The target is a Suppressor of fused domain protein from a Myxococcales bacterium, and the sequence used here may represent just one domain. Its binding site combines a glutamate-rich helix with a neighboring patch of aromatic and aliphatic side chains, most of them on loops.

Target sequence: MIGPGYARAIVEHYATAWSAQVQRLPSGEGPVHQLGPEFGIVECGRALGVRAFATVCMSQPGDASRVELHLLTREPGDSVAARMAELLTAVAHYHRTGNLLGLGHTVNFGEPWLPGSRCTHGLISLPYLDGPKLEWLDAQDVRCLWLIPIAKEELAFKRSYGLEALEVRFEETSFDYLDPLRAPVV

The starting design is a minibinder of 69 residues: SMSEEEYEELRKKFRPYIVLYNVLKAGAKTEEDLRAVFKELKKRIPDDEDYQKFLAVIKYRDPGVKIFQ

Backbone model:
Amino acid sequence: MIGPGYARAIVEHYATAWSAQVQRLPSGEGPVHQLGPEFGIVECGRALGVRAFATVCMSQPGDASRVELHLLTREPGDSVAARMAELLTAVAHYHRTGNLLGLGHTVNFGEPWLPGSRCTHGLISLPYLDGPKLEWLDAQDVRCLWLIPIAKEELAFKRSYGLEALEVRFEETSFDYLDPLRAPVV
Amino acid sequence: SMSEEEYEELRKKFRPYIVLYNVLKAGAKTEEDLRAVFKELKKRIPDDEDYQKFLAVIKYRDPGVKIFQ
Repeated sequence: MIGPGYARAIVEHYATAWSAQVQRLPSGEGPVHQLGPEFGIVECGRALGVRAFATVCMSQPGDASRVELHLLTREPGDSVAARMAELLTAVAHYHRTGNLLGLGHTVNFGEPWLPGSRCTHGLISLPYLDGPKLEWLDAQDVRCLWLIPIAKEELAFKRSYGLEALEVRFEETSFDYLDPLRAPVV
Repeated sequence: SMSEEEYEELRKKFRPYIVLYNVLKAGAKTEEDLRAVFKELKKRIPDDEDYQKFLAVIKYRDPGVKIFQ
């Protein structure tokens, strides 16, 4: 059972890690309601026009691996915020009603992150940009991980050569981890 | 210059900073922006010797970046 204390704790964790005010996004119809009354998506502005979106109460006590997810984008506008919240809610719903997700796992959204994107999947990665201050909410044993847009070709590469090989490809191409409209690296 | 073995060792050591560099550089539009990227990276890697090793890793991969020209 998730109580208001955990929801407040994870929101405060994000505010501290990102050194900014965190704003709950409005609830819409659909899976947000089905995930429980404390579930939500928050937004936080960051330097250089980077927007962060994160789950609140995707994690529950008793999970084998307690995780919350975030994603980062430079794309402006309320329609982008709604879309990012949709993606995170879909992942949270899959996590709660299917296999528990963790580091290195992928998700198939079945559709592009944004119109025109080659990225139809997500990869759950270490939060390299923000480091351990974001990654760990120690009191609750919760791990905060980064959802990165990837293409189906990158998923296929990961399956053939492993996650380390894919991460090396990301590092070597100097590409934008935040941009779902980027070309695939493979 | 750096050997392939040395590059692989240092790349793994500096992975979070390489990812940060890639993200910040992708948002950089001017030479001033690029200088700000490296200023931020220096803050994250304050030890001068480590910072120079990090720059060597970036130069090994991406020698065309203007700060190396």

The binder meets the target mainly through its first helix, which runs from the acidic region around target E164, E167 and E171 across target Y128, L129, W146 and Y177. Each step makes one change to the working design, the best version so far, and is judged against it. All structures and binding effects here are computed, and none has been tested by experiment.

The first step is V23D. Binder V23, on the first helix, nestles against target L129, Y177 and L178, while its backbone hydrogen-bonds to target R74. The change is predicted to weaken binding greatly, so valine stays. The modeled complex is too uncertain for new contacts to be read, but burying a charge among hydrophobic side chains is a likely cause.

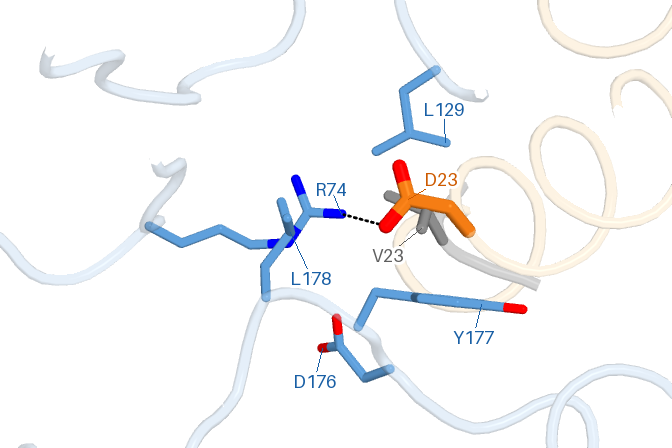
V23D is shown with target R74, L129, D176, Y177 and L178, with the old side chain in gray, the new one in orange and target residues in blue. These views use one predicted model apiece and draw its polar contacts as dashes; the text follows the consensus of the predictions, so the two can differ.

Next, R11K replaces a first-helix arginine that forms salt bridges with target E164 and E171. This is predicted to weaken binding and is dropped. The lysine pairs with target E172 instead. Since the charge is unchanged, arginine's reach and broad hydrogen-bonding tip probably matter here.

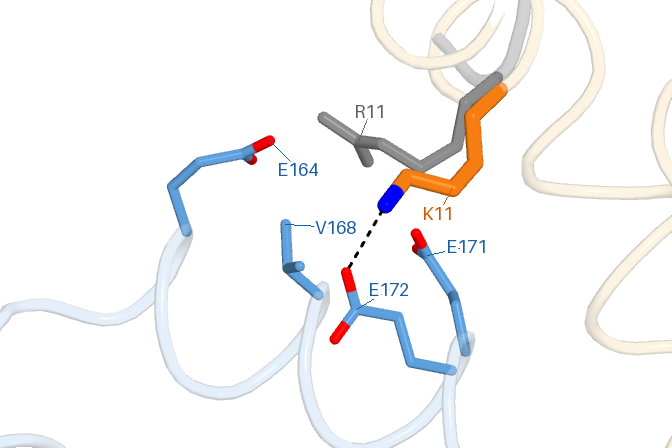
R11K is shown with target E164, V168, E171 and E172.

One helical turn along, R15Y changes an arginine that rests on target Y128 and E171 and forms salt bridges with E164, E167 and E171. Tyrosine is predicted to weaken binding sharply, and R15 remains. The variant has no reliable placement on the target. A bulky, neutral ring presumably cannot compensate for the clustered negative charge.

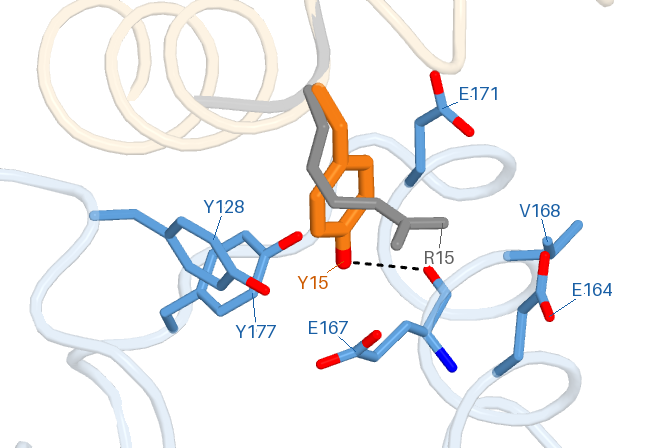
R15Y appears among target Y128, E164, E167, V168, E171 and Y177.

P16D alters the adjacent binder proline, which lies against target Y128. Predicted binding is about the same, and the working design keeps proline. Aspartate also lies against Y128, although binder R15 loses its salt bridge to target E167. The position seems able to accept another compact side chain, even a charged one.

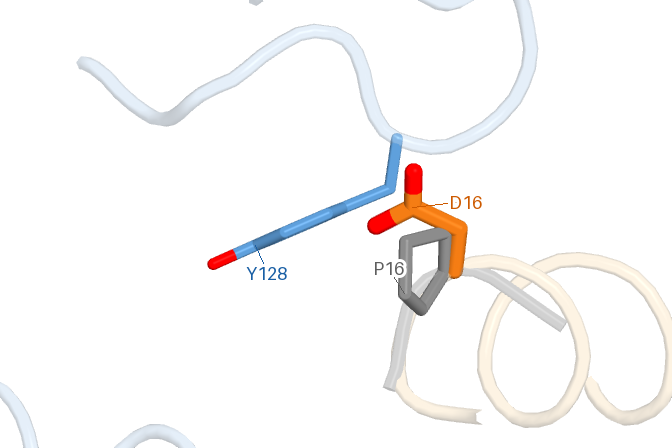
P16D is drawn beside target Y128.

R15E returns to the binder arginine that engages target Y128, E164, E167 and E171, this time reversing its charge. The reversal is predicted to weaken binding severely and is discarded. No dependable bound arrangement emerges. The likely explanation is that attraction to the target's glutamates has turned into repulsion.

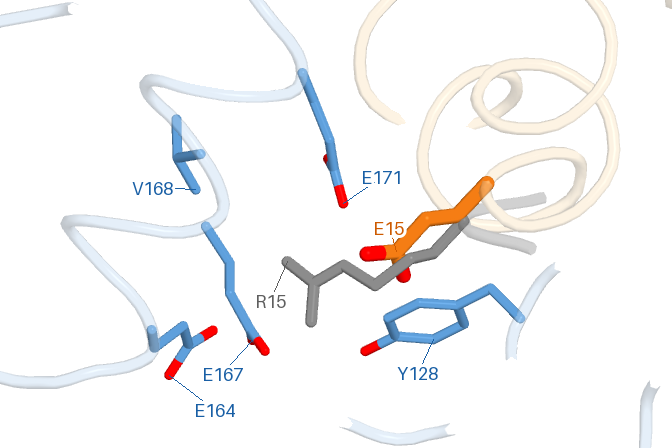
R15E is shown with target Y128, E164, E167, V168 and E171.

Toward the end of the first helix, L24A trims a leucine that touches target L48. The change is predicted to leave binding essentially unaltered, and leucine is retained. Alanine only grazes target L48 and R74, which suggests that the leucine's fuller contact contributes little.

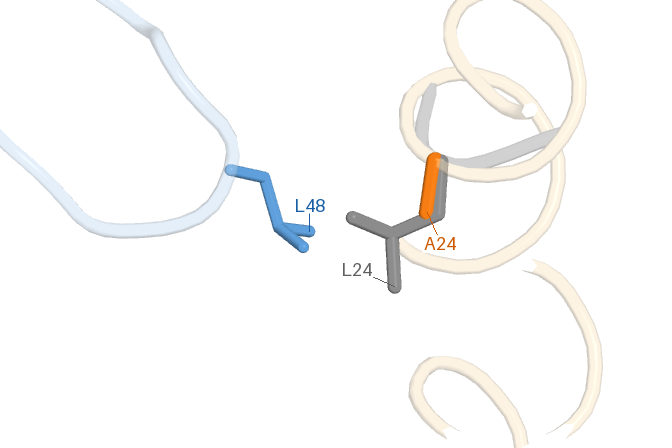
L24A is drawn next to target L48.

With P16L, the binder proline against target Y128 becomes a larger hydrophobic residue. Leucine is predicted to weaken binding greatly, so it is not adopted. It still touches Y128, and the contacts do not explain the loss. Given that aspartate is tolerated, the extra bulk may be the problem more than the removal of proline.

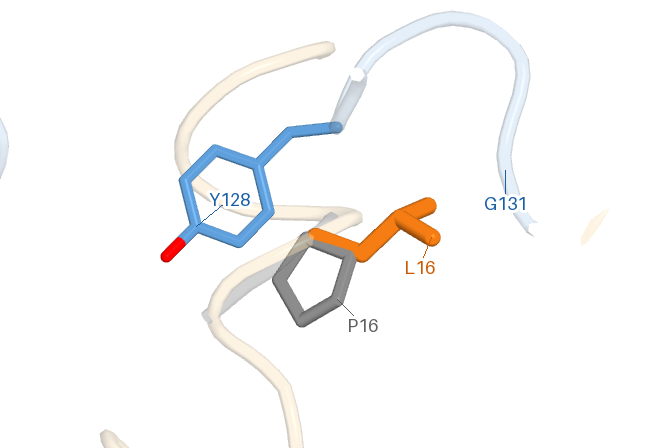
P16L appears with target Y128 and G131.

G27P changes a glycine in the loop after the binder's first helix, where it only brushes target R74. This is predicted to strengthen binding, and P27 joins the working design. The proline ring sits against R74, and binder V19 gains contact with target L129. Proline probably helps by adding surface, and it may also steady the loop by restricting a flexible backbone.

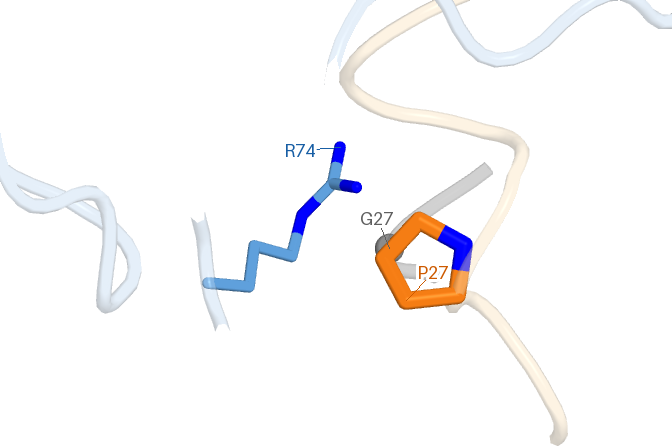
G27P is shown beside target R74.

Back on the first helix, N22H replaces an asparagine that hydrogen-bonds to the backbone of target E171. Histidine is predicted to strengthen binding and is carried forward. It bonds to the backbones of target E171 and T173 and presses against E171 and Y177. Elsewhere, binder Y7 gains a hydrogen bond to target E172, while binder R44 loses its bond to the backbone of target L129 and its proximity to the like-charged target R46. A ring that offers both polar atoms and a flat face seems to suit this spot, though the other shifts may contribute.

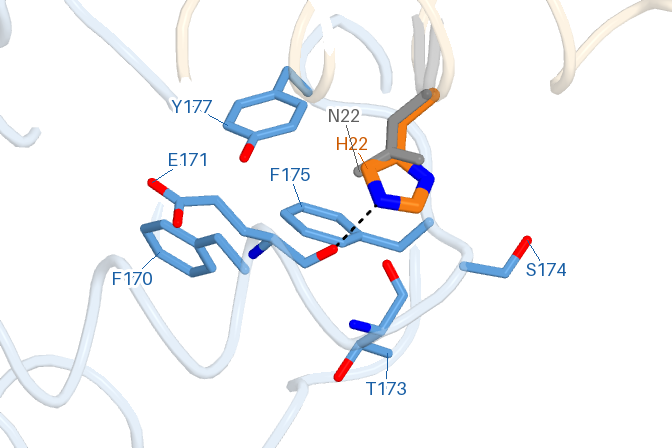
N22H appears among target F170, E171, T173, S174, F175 and Y177.

K12Y puts an aromatic ring in place of a first-helix lysine that scarcely reaches target E164. Predicted binding hardly moves, and lysine stays. Tyrosine is similarly peripheral, while binder R11 trades its salt bridge with target E164 for one with E172 and settles against E171. Position 12 probably lies too near the edge to matter much.

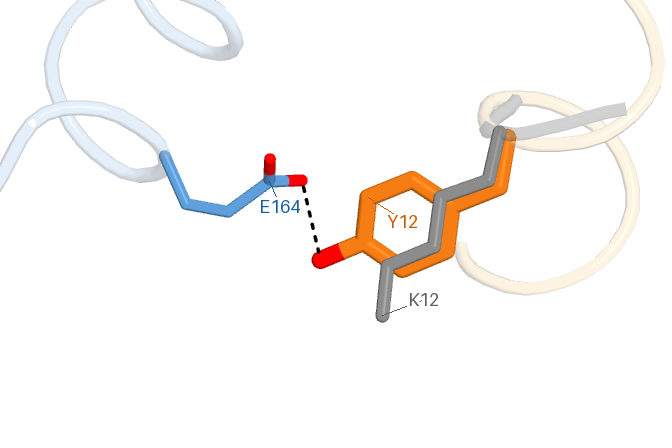
K12Y is drawn with target E164.

R15K keeps the positive charge at the binder position that contacts target Y128, E164, E167 and E171. Lysine is predicted to neither strengthen nor weaken binding appreciably, so arginine remains. The lysine forms salt bridges with E167 and E171, hydrogen-bonds to Y128 and lies along these residues, although binder R11 loses contact with target E164 and V168. Set beside tyrosine and glutamate, this suggests that position 15 chiefly needs a positive charge on a long side chain.

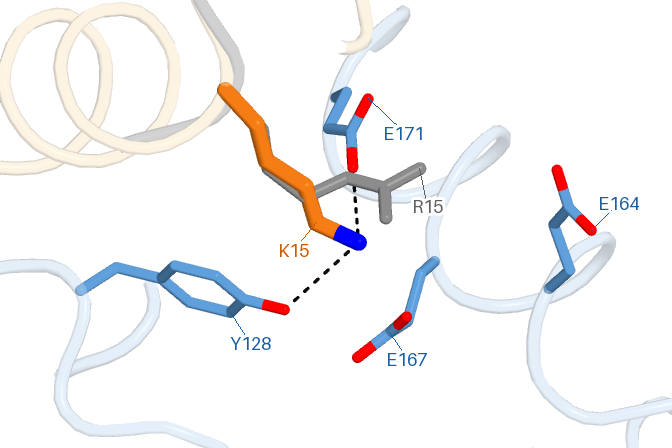
R15K is shown with target Y128, E164, E167 and E171.

On the binder's third helix, R61H replaces an arginine that now leans on target E172 and forms a salt bridge with it. The prediction is for little change in binding, and histidine is not kept. It maintains contact with E172 and hydrogen-bonds to the backbone of target E171. The salt bridge appears dispensable.

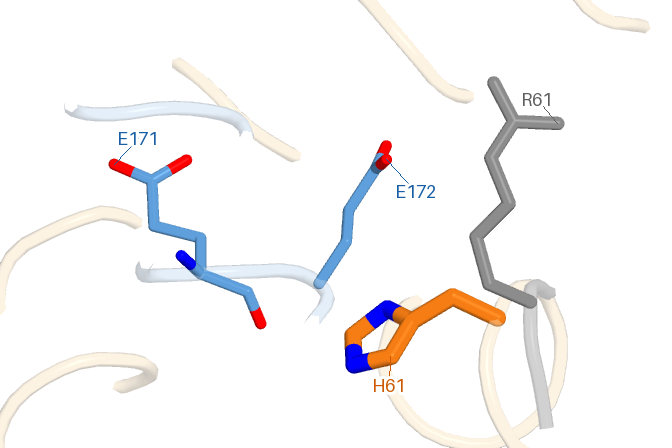
R61H appears beside target E171 and E172.

R61I exchanges the same arginine, with its contact and salt bridge to target E172, for a branched hydrocarbon. The change is predicted to strengthen binding, and I61 enters the working design. Isoleucine simply rests against E172, so the contacts alone do not account for the gain. Perhaps it supplies that contact at a lower cost in lost flexibility and hydration than arginine or histidine.

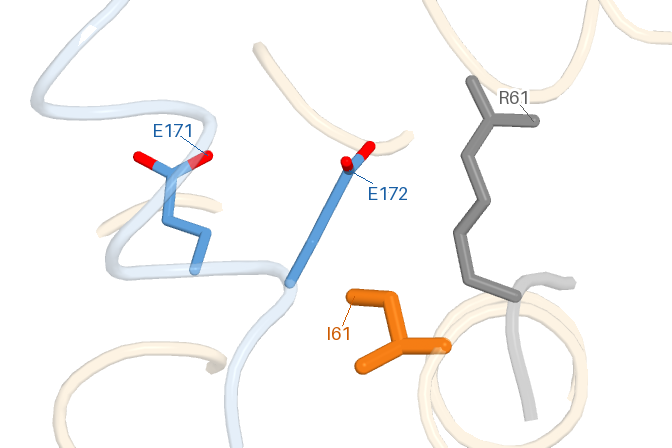
R61I is drawn with target E171 and E172.

R11L removes the charge from binder R11, which at this point touches target V168 and forms a salt bridge with E171. Leucine is predicted to weaken binding and is set aside. It preserves only the V168 contact. Both lysine and leucine give up the link to E171, pointing to that pairing as arginine's likely contribution.

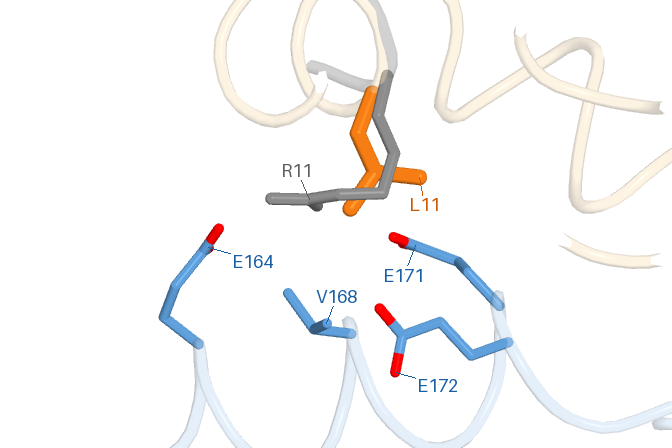
R11L is shown with target E164, V168, E171 and E172.

V19S changes a first-helix valine surrounded by target Y128, L129, W146 and Y177. This is predicted to weaken binding by a wide margin, so valine is retained. Serine touches Y128 and Y177 and hydrogen-bonds to the latter, but no longer reaches L129 or W146. Binder R15 also loses its salt bridge to target E167. The new hydrogen bond apparently cannot make up for an underfilled hydrophobic pocket.

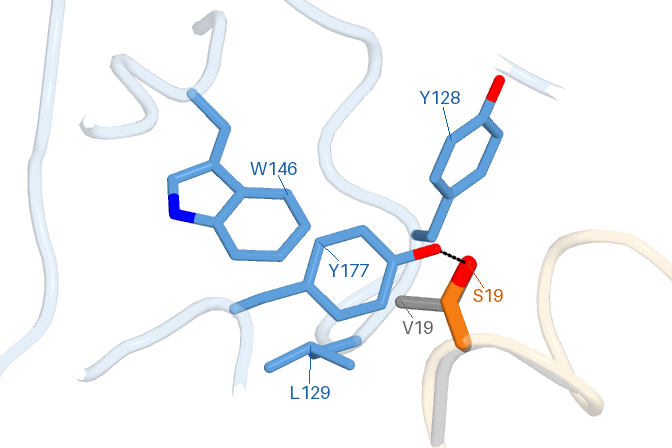
V19S appears among target Y128, L129, W146 and Y177.

H22I replaces the binder histidine that bonds to the backbones of target E171 and T173 and lies against E171 and Y177. Isoleucine is predicted to weaken binding greatly, and histidine stays. The new side chain touches target E171, S174 and Y177 but cannot form hydrogen bonds. Binder V19 also loses contact with target L129, and binder I61 with target E172. Asparagine and histidine both bond to the target backbone, which may help seat the whole binder.

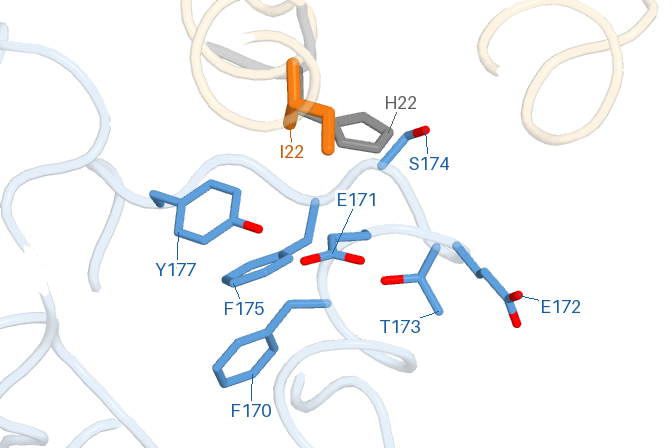
H22I is shown with target F170, E171, E172, T173, S174, F175 and Y177.

The best design overall carries N22H + G27P + R61I, a combination predicted to strengthen binding greatly relative to the start.

Final sequence: SMSEEEYEELRKKFRPYIVLYHVLKAPAKTEEDLRAVFKELKKRIPDDEDYQKFLAVIKYIDPGVKIFQ

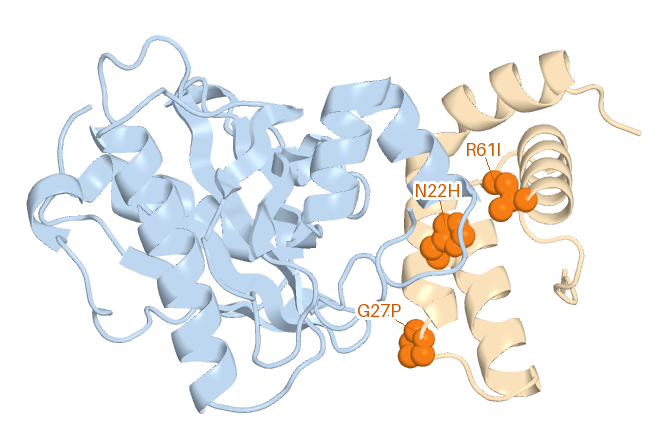
The whole final complex is shown with the target in pale blue, the binder in pale orange and side chains that differ from the start as orange spheres.

For this target, the predictions favor a binder helix that presents positive charge to the glutamates and hydrophobic side chains to the adjoining patch. Binder position 11 does best with arginine reaching target E171, while position 15 accepts arginine or lysine. Valines at binder positions 19 and 23 suit the surface around target L129 and Y177. Between these regions, position 22 favors histidine, which combines close packing with hydrogen bonds to the target backbone. At the margins, predicted binding benefits from proline at binder position 27 against target R74 and isoleucine at 61 against target E172, whereas positions 12 and 24 tolerate the changes tried.

The same predictions argue against making binder position 19 or 23 polar, removing the positive charge at 11 or 15, placing a residue as bulky as leucine at 16, or giving up hydrogen bonding at 22.